# Antibody Fv variants against a Lachnospiraceae sigma factor

The target was a sigma-70 family RNA polymerase sigma factor from Lachnospiraceae, possibly a single domain of it.

Target sequence: MGNNKEIQRQQYNRTVTMLKQYRDAQFFIQHTTDEESRQRTEAAVQHITAALEEIQRRRQQAEREEEYTALHMYYMQGYTYEQIEKELNTGKDTPRRWITAAVKELAVMVYGIE

Starting heavy (HC) and light (LC) chains, each numbered sequentially: VH: QVQLVQSGAEVKKPGSSVKVSCKASGGILIYHIYSWVRQAPGQGLEWMGWIKLLFRRTNYAQKFQGRVIITADESSNTAYMELNSLKSEDTAVYYCAKEILFGSDDGKSSHTGALDIWGQGTMVTVSS VL: DIVLTQTPLSLPVSLGDQASISCRSSQSLLNSDGDNVLHWYLQKPGQSPKLLIYKASNRFSGVPDRFSGSGSGTDFTLKISRVEAEDLGVYFCSQGIQKSQITFGAGTKLELK

Predicted starting complex, target first:
């Protein structure tokens, strides 16, 4: 169904946004005085944190650790794809493919299947 | 462009402990595997163990199991090797070294133990 | 445990000579990816070891063309086509095929006659 592909794209993009904001969301939780906002943000952060830990576990178990390393370099430390390619001695576009696949898995863990 | 700078030489008595530091610059410590390798005077190289911080894992050579502790402090980008119950045969230069990572296109990790960047070494002398 | 045996232990040369150093492994170093997990280092007096060759035959960045590595399985060779003064020192082979375990050969001292 074409509708399912559009929902998957939207969930992917929301996951990307959440990953980019992850560290700022953690700061907000620790410093806000708005209890309702804290609880909502905390629930979202806890969910994505659990999903990230599961991806790390899966990649380690599959002996594909570099896929998680690339994800962490890109979203947590702001490395560019080119920097990751050089650091991990990969082919061109390999980190982009790894990171895209991992984010698709994360999106399912966070938003479920339609 | 990763550079490894180690702490200075130490003189220790038998039965004591030593903790050698290895500060990484030009890269982020958590993404690399760091090995510790020692060399007694006039002798060859002896691998002691490694740390992979991102996955919270260490591995030690059987000879050093129970005496060596390898740790890292992410905030200071520094790895540490602590060797306990020192004996005179532990007199050696201690090196930290970074392992090359090879990421294949299918995502398999291929860390081969190839050590591309070495610290300058730390002489530890154990004498009564 | 994998034992690496280097020969010779001492290799006297004149500058300009070709030099050949052997490393023999007690077990195959060929992994499932088809890579020979054998590396070569040079340690000059008073210095840290420096990587020359990784995975049997790949020259590390900045290593001159006069260095070449060859071999597969259990038998490996490092060759220097024309020895220069800066090439003098102790050469070590190492292996890492058993993931997270590294062993070294005893070393080969390349020295002037």

All structures and binding changes here were computed from predicted interfaces, and none was measured.

## 1. HC Leu54Ala

HC Leu54, in CDR-H2, packed against target Tyr68, Thr69 and His72, and its backbone hydrogen-bonded to target Gln56. With alanine there, the modelled interaction became much weaker, and the starting design stayed as the baseline. The variant could not be placed reliably on the target. A lone methyl group probably left too much of this helical surface uncovered.

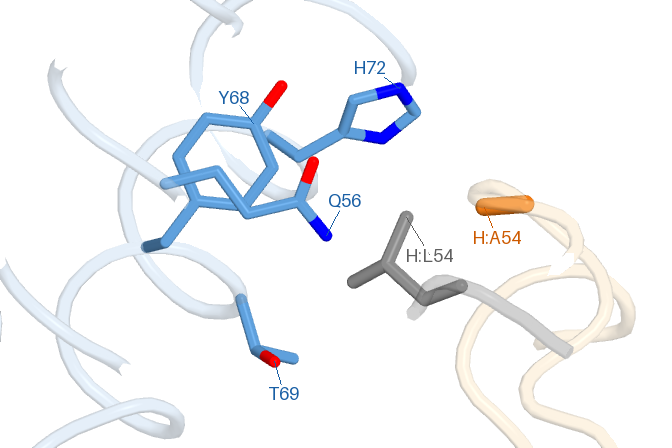
HC Leu54Ala beside target Gln56, Tyr68, Thr69 and His72, with the old side chain gray, the new one orange and target residues blue. Here and below, any dashes link polar atoms that lie close in one sampled model; some don't hold up in repeat predictions, and the text doesn't count them.

## 2. HC Leu54Asn and Gly107Val

This variant replaced the same leucine and also HC Gly107, in CDR-H3, which only grazed target Glu63 through Glu67 and Trp98. The pair was expected to hurt binding severely and was dropped. Again, no dependable pose emerged. Asparagine is close to leucine in size but polar, so the site may need nonpolar bulk, although the valine could also have contributed.

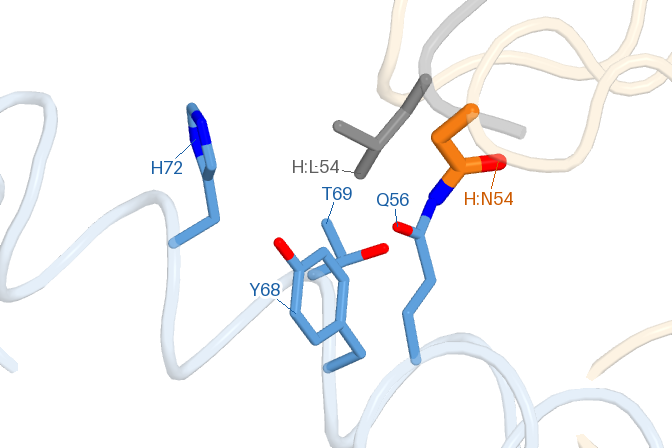
HC Leu54Asn with target Gln56, Tyr68, Thr69 and His72.

## 3. HC Gly103Asp

HC Gly103, in CDR-H3, made a backbone-to-backbone hydrogen bond with target Leu88. Aspartate weakened the modelled interaction sharply, so the baseline stood. The binding pose was uncertain, but a carboxylate here would lie near target Glu66, making charge repulsion a plausible cause.

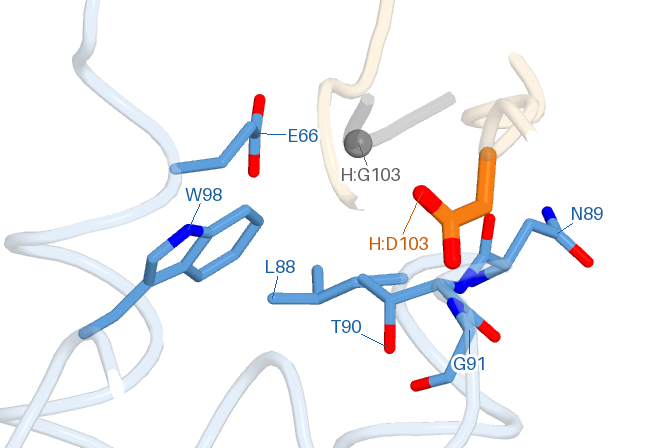
HC Gly103Asp laid onto the earlier design's pose, with target Glu66, Leu88, Asn89, Thr90, Gly91 and Trp98.

## 4. HC Tyr31Pro

In CDR-H1, HC Tyr31 lay against target Thr69, His72, Met73, Gln77 and Tyr79, and hydrogen-bonded to His72, including its backbone. Proline gave a weaker predicted interaction and was not kept. The resulting pose was too uncertain to read contacts from. Proline has neither tyrosine's broad ring nor its hydroxyl, and it restricts the backbone, any of which could have mattered.

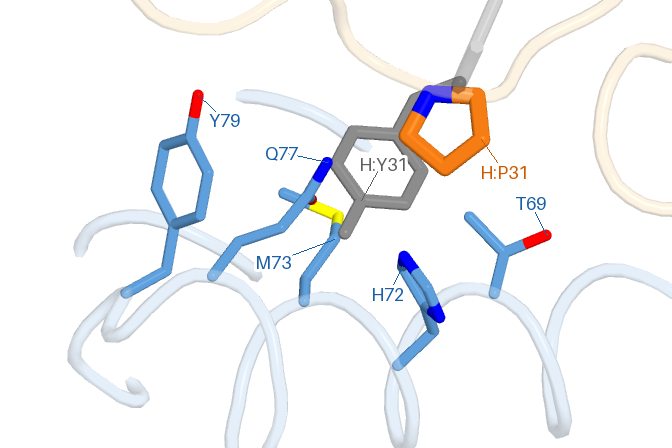
HC Tyr31Pro with target Thr69, His72, Met73, Gln77 and Tyr79.

## 5. HC Phe102Ser

HC Phe102, in CDR-H3, rested on the target loop residue Asn89. The mutation to serine was expected to hurt, and phenylalanine stayed. Serine hardly reached Asn89, while the backbone of HC Asp105 gained a hydrogen bond to target Arg97. That bond apparently did not make up for the surface the ring had covered.

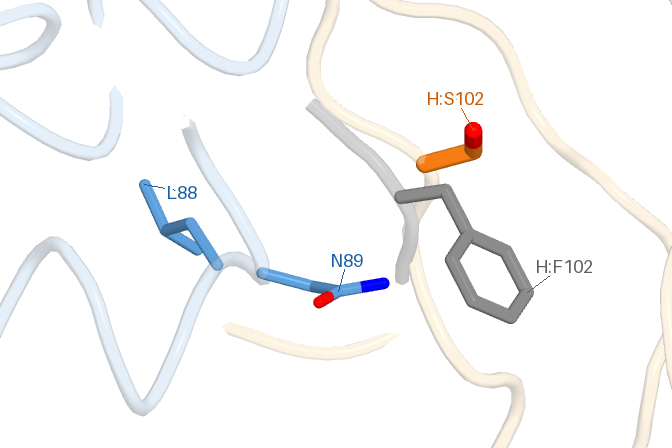
HC Phe102Ser with target Leu88 and Asn89.

## 6. HC Gly107Ser and Lys108Glu

Both CDR-H3 residues were peripheral: HC Gly107 skimmed target Glu63 through Glu67 and Trp98, and HC Lys108 brushed target Glu63 and Arg64. The modelled interaction weakened, leaving the baseline unchanged.

HC Ser107 made no persistent contact, and HC Glu108 only grazed target Glu63. HC Asp105 gained a salt bridge to target Arg97, but HC Ser109 lost its hydrogen bond to target Glu66. Either a negative charge beside this acidic stretch or the loss of glycine's flexibility could have been responsible.

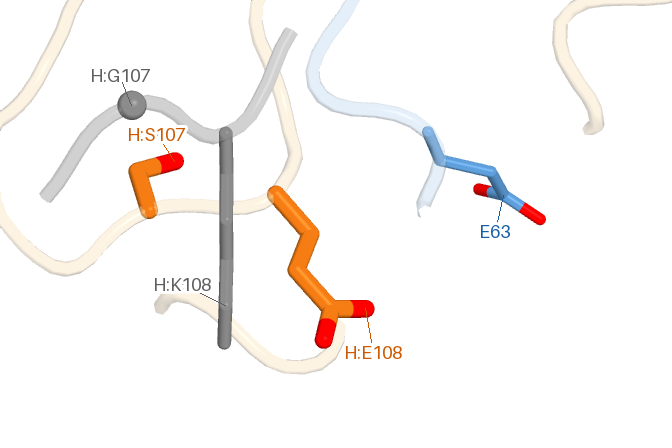
HC Gly107Ser and Lys108Glu near target Glu63, with the old binder laid onto the new pose.

## 7. HC Ile28Ser

HC Ile28, in CDR-H1, packed against target Gln77 and Tyr79. With serine, the modelled interaction got stronger, and this variant became the baseline.

The serine barely met Tyr79, and HC Ser109 lost its hydrogen bonds to target Glu66 and the Glu63 backbone. The contacts therefore did not explain the gain. A small polar residue may simply have suited this edge of the interface better.

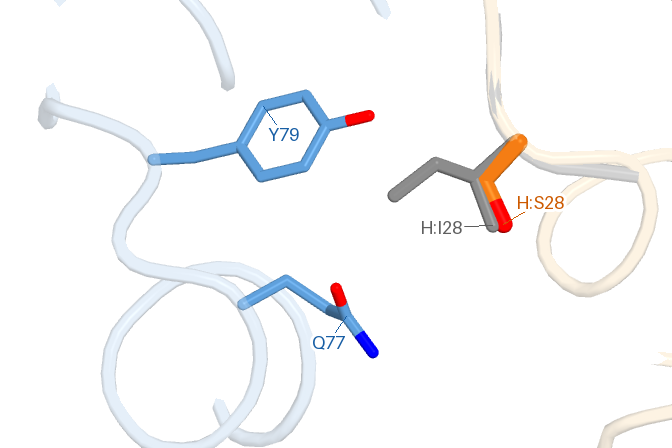
HC Ile28Ser with target Gln77 and Tyr79.

## 8. HC Tyr31Pro and Leu101Tyr

In the new baseline, HC Tyr31 still covered target Thr69, His72, Met73, Gln77 and Tyr79, with a hydrogen bond to His72. HC Leu101, in CDR-H3, touched target Glu66 and made a backbone hydrogen bond to target Asn89. Together the mutations were expected to hurt, and neither was retained.

HC Pro31 packed only on target Met73. HC Tyr101 kept the backbone bond and leaned on target Leu88 instead of Glu66, while HC Ser28 gained a hydrogen bond to target Gln77. Given variant 4, the proline was the likelier cause, and the effect of Leu101Tyr alone remained unknown.

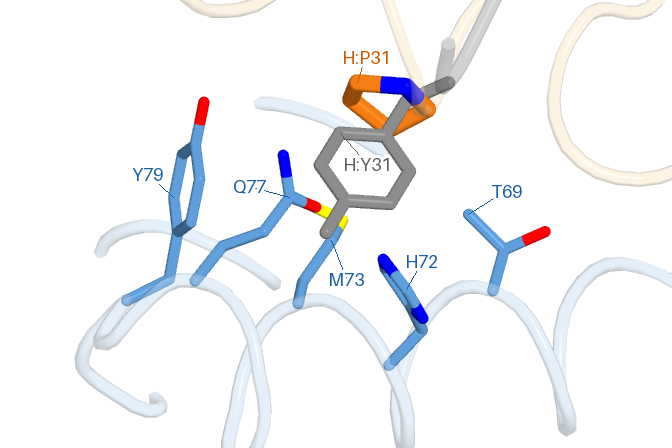
HC Tyr31Pro with target Thr69, His72, Met73, Gln77 and Tyr79.

## 9. HC Ser28Gly

HC Ser28 had only marginal contact with target Tyr79. Glycine made the modelled interaction weaker, so serine remained. The faint contact with Tyr79 persisted and offered no explanation. Since serine outperformed both isoleucine and glycine, smallness alone was not enough, and glycine may have loosened the loop.

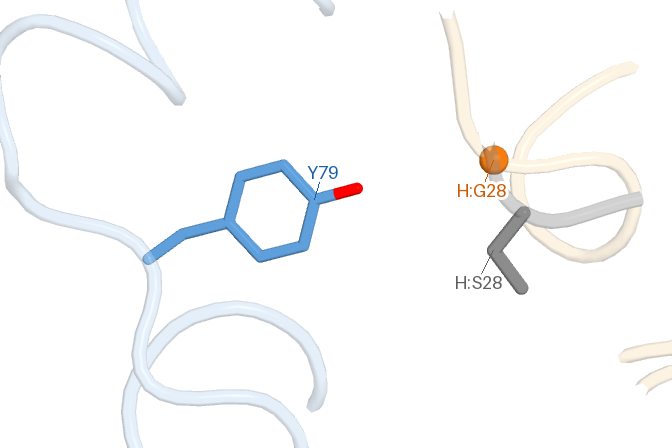
HC Ser28Gly with target Tyr79.

## 10. HC Ser28Ile and Phe55Leu

This variant restored isoleucine at HC position 28, where serine grazed target Tyr79. It also replaced HC Phe55, in CDR-H2, which packed against target Gln56, Gln60, Glu65 and Tyr68. The predicted interaction became far weaker, and the baseline held.

HC Ile28 again packed on target Gln77 and Tyr79, and HC Ser109 regained its hydrogen bond to target Glu66. HC Leu55 reached only target Gln56 and Glu65. Undoing the earlier gain and losing the ring's packing could both have counted.

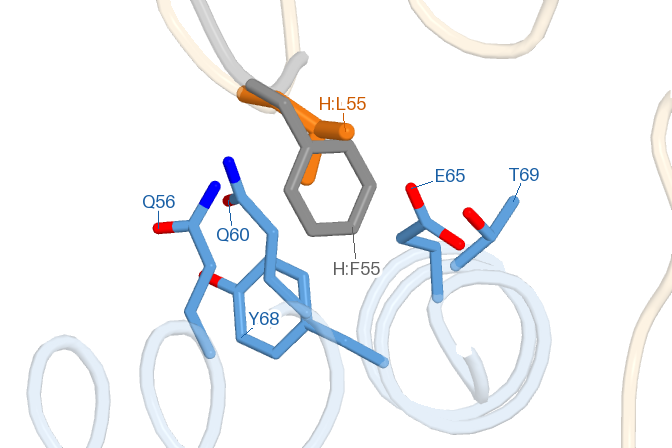
HC Phe55Leu with target Gln56, Gln60, Glu65, Tyr68 and Thr69.

## 11. HC Phe55Leu

Here HC Phe55 alone was mutated, at its site among target Gln56, Gln60, Glu65 and Tyr68. Leucine was expected to hurt badly and was discarded. It kept the other neighbors but lost Tyr68, and HC Ser109 stopped packing on target Glu66. Both Leu55 variants lacked the Tyr68 contact, suggesting that the site needed an aromatic ring's shape and reach as well as hydrophobicity.

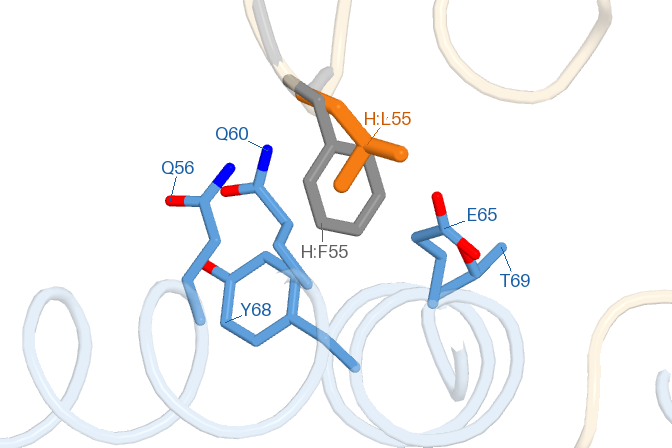
HC Phe55Leu with target Gln56, Gln60, Glu65, Tyr68 and Thr69.

## 12. HC Lys52Ser

HC Lys52, in CDR-H2, formed a salt bridge with target Glu65. A large drop in the modelled interaction followed the mutation to serine, and lysine was kept. No trustworthy pose was found. Short and neutral, serine presumably could not replace a positive charge reaching into the target's run of glutamates.

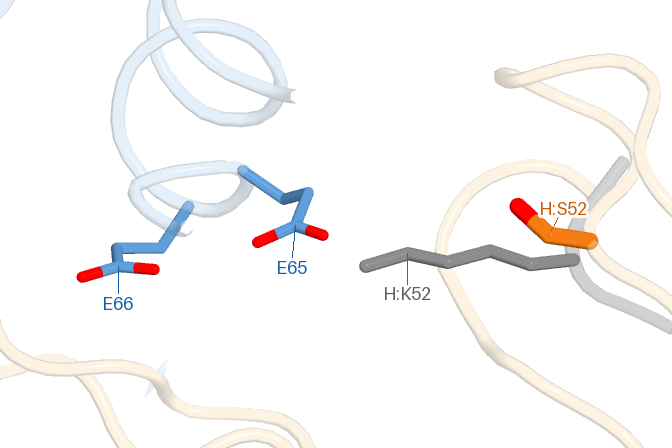
HC Lys52Ser with target Glu65 and Glu66.

## 13. HC Lys108Arg

HC Lys108 made only glancing contact with target Glu63. Arginine weakened the modelled interaction and was not carried forward. It packed against target Arg64, while HC Ser109 recovered its hydrogen bond to target Glu66 and HC His32 lost its packing on target Glu87. Bringing like charges together may have been costly, though the shift at His32 could also have mattered.

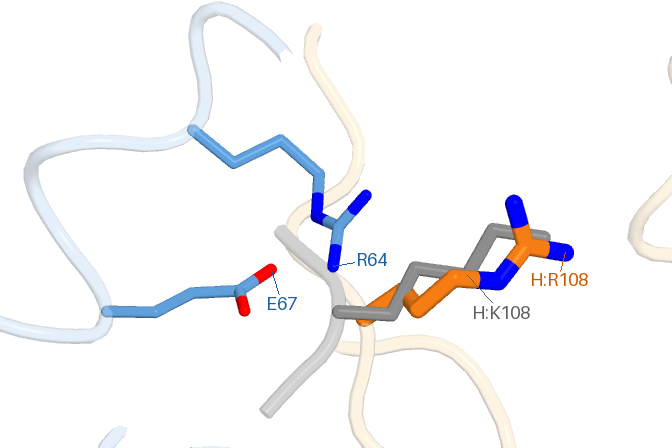
HC Lys108Arg with target Arg64 and Glu67, with the old binder laid onto the new pose.

## 14. HC Gly103Val and Asp106Ser

In this baseline, HC Gly103 only brushed target Leu88 and Asn89, and HC Asp106, also in CDR-H3, had no stable target contact. The pair was expected to help, and both mutations joined Ser28 in the baseline.

HC Val103 packed on target Glu66 and Trp98, and HC Ser106 lightly touched target Arg64, Glu67 and Trp98. Valine may have filled space against the tryptophan without the charge aspartate brought in variant 3. Removing Asp106 may also have eased repulsion from the glutamates, so neither mutation could be credited alone.

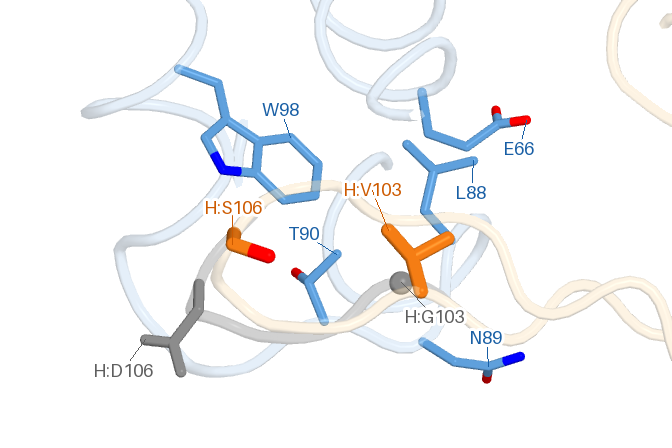
HC Gly103Val and Asp106Ser with target Glu66, Leu88, Asn89, Thr90 and Trp98.

## 15. HC Leu101Thr

HC Leu101 now packed on target Glu66 and Leu88 and retained its backbone hydrogen bond to target Asn89. Threonine strengthened the modelled interaction and was adopted. It kept those same contacts, while HC Phe102 gained packing on target Asn89 and HC Ser109 on target Glu65. The smaller, beta-branched side chain perhaps let CDR-H3 settle more closely against the target.

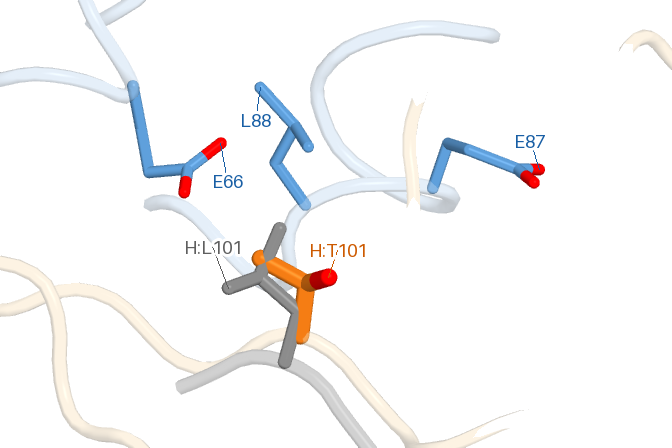
HC Leu101Thr with target Glu66, Glu87 and Leu88.

## The final design

Variant 15 was the best overall, carrying HC Ile28Ser, Leu101Thr, Gly103Val and Asp106Ser, with the LC unchanged. Its interface was predicted with confidence, and its modelled interaction was much stronger than the starting design's.

Final sequences: VH: QVQLVQSGAEVKKPGSSVKVSCKASGGSLIYHIYSWVRQAPGQGLEWMGWIKLLFRRTNYAQKFQGRVIITADESSNTAYMELNSLKSEDTAVYYCAKEITFVSDSGKSSHTGALDIWGQGTMVTVSS VL: DIVLTQTPLSLPVSLGDQASISCRSSQSLLNSDGDNVLHWYLQKPGQSPKLLIYKASNRFSGVPDRFSGSGSGTDFTLKISRVEAEDLGVYFCSQGIQKSQITFGAGTKLELK

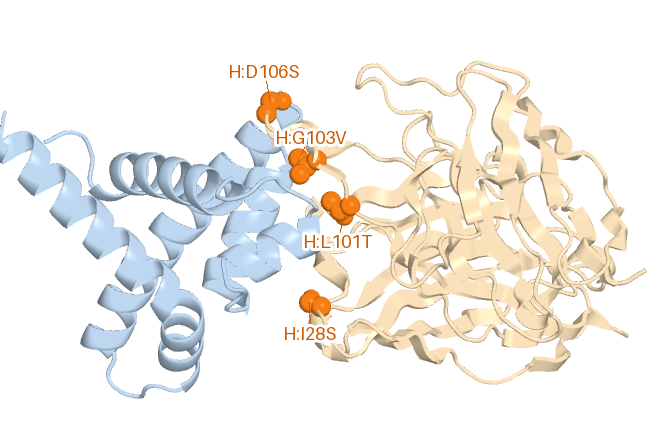
The final complex, with the target pale blue, the binder pale orange and side chains that differ from the start as orange spheres.

## What this target wants from a binder

The predictions favored an HC interface built on aromatic and nonpolar packing against the target's helices. HC Tyr31 covered the patch around target His72 and Met73, HC Leu54 supplied nonpolar bulk at target Tyr68, Thr69 and His72, and HC Phe55 set a ring against Tyr68.

The acidic stretch favored positive charge and hydrogen-bond donors. In the final model, HC Lys52 formed salt bridges with target Glu65 and Glu66, supported at Glu65 by HC Arg57, Ser109 and His111, while HC His32 hydrogen-bonded to target Glu87. Of these binder residues, only Lys52 was tested by mutation.

In CDR-H3, the predictions favored compact threonine at 101, a ring at 102 over target Asn89, and valine at 103 near target Trp98 together with serine at 106. At HC position 28, serine was preferred to isoleucine or glycine.

They disfavored proline at HC 31, shrinking the side chains at HC 52, 54, 55 or 102, aspartate at HC 103 and arginine at HC 108. Variants combining Asn54 with Val107, or Ser107 with Glu108, were also expected to bind more weakly.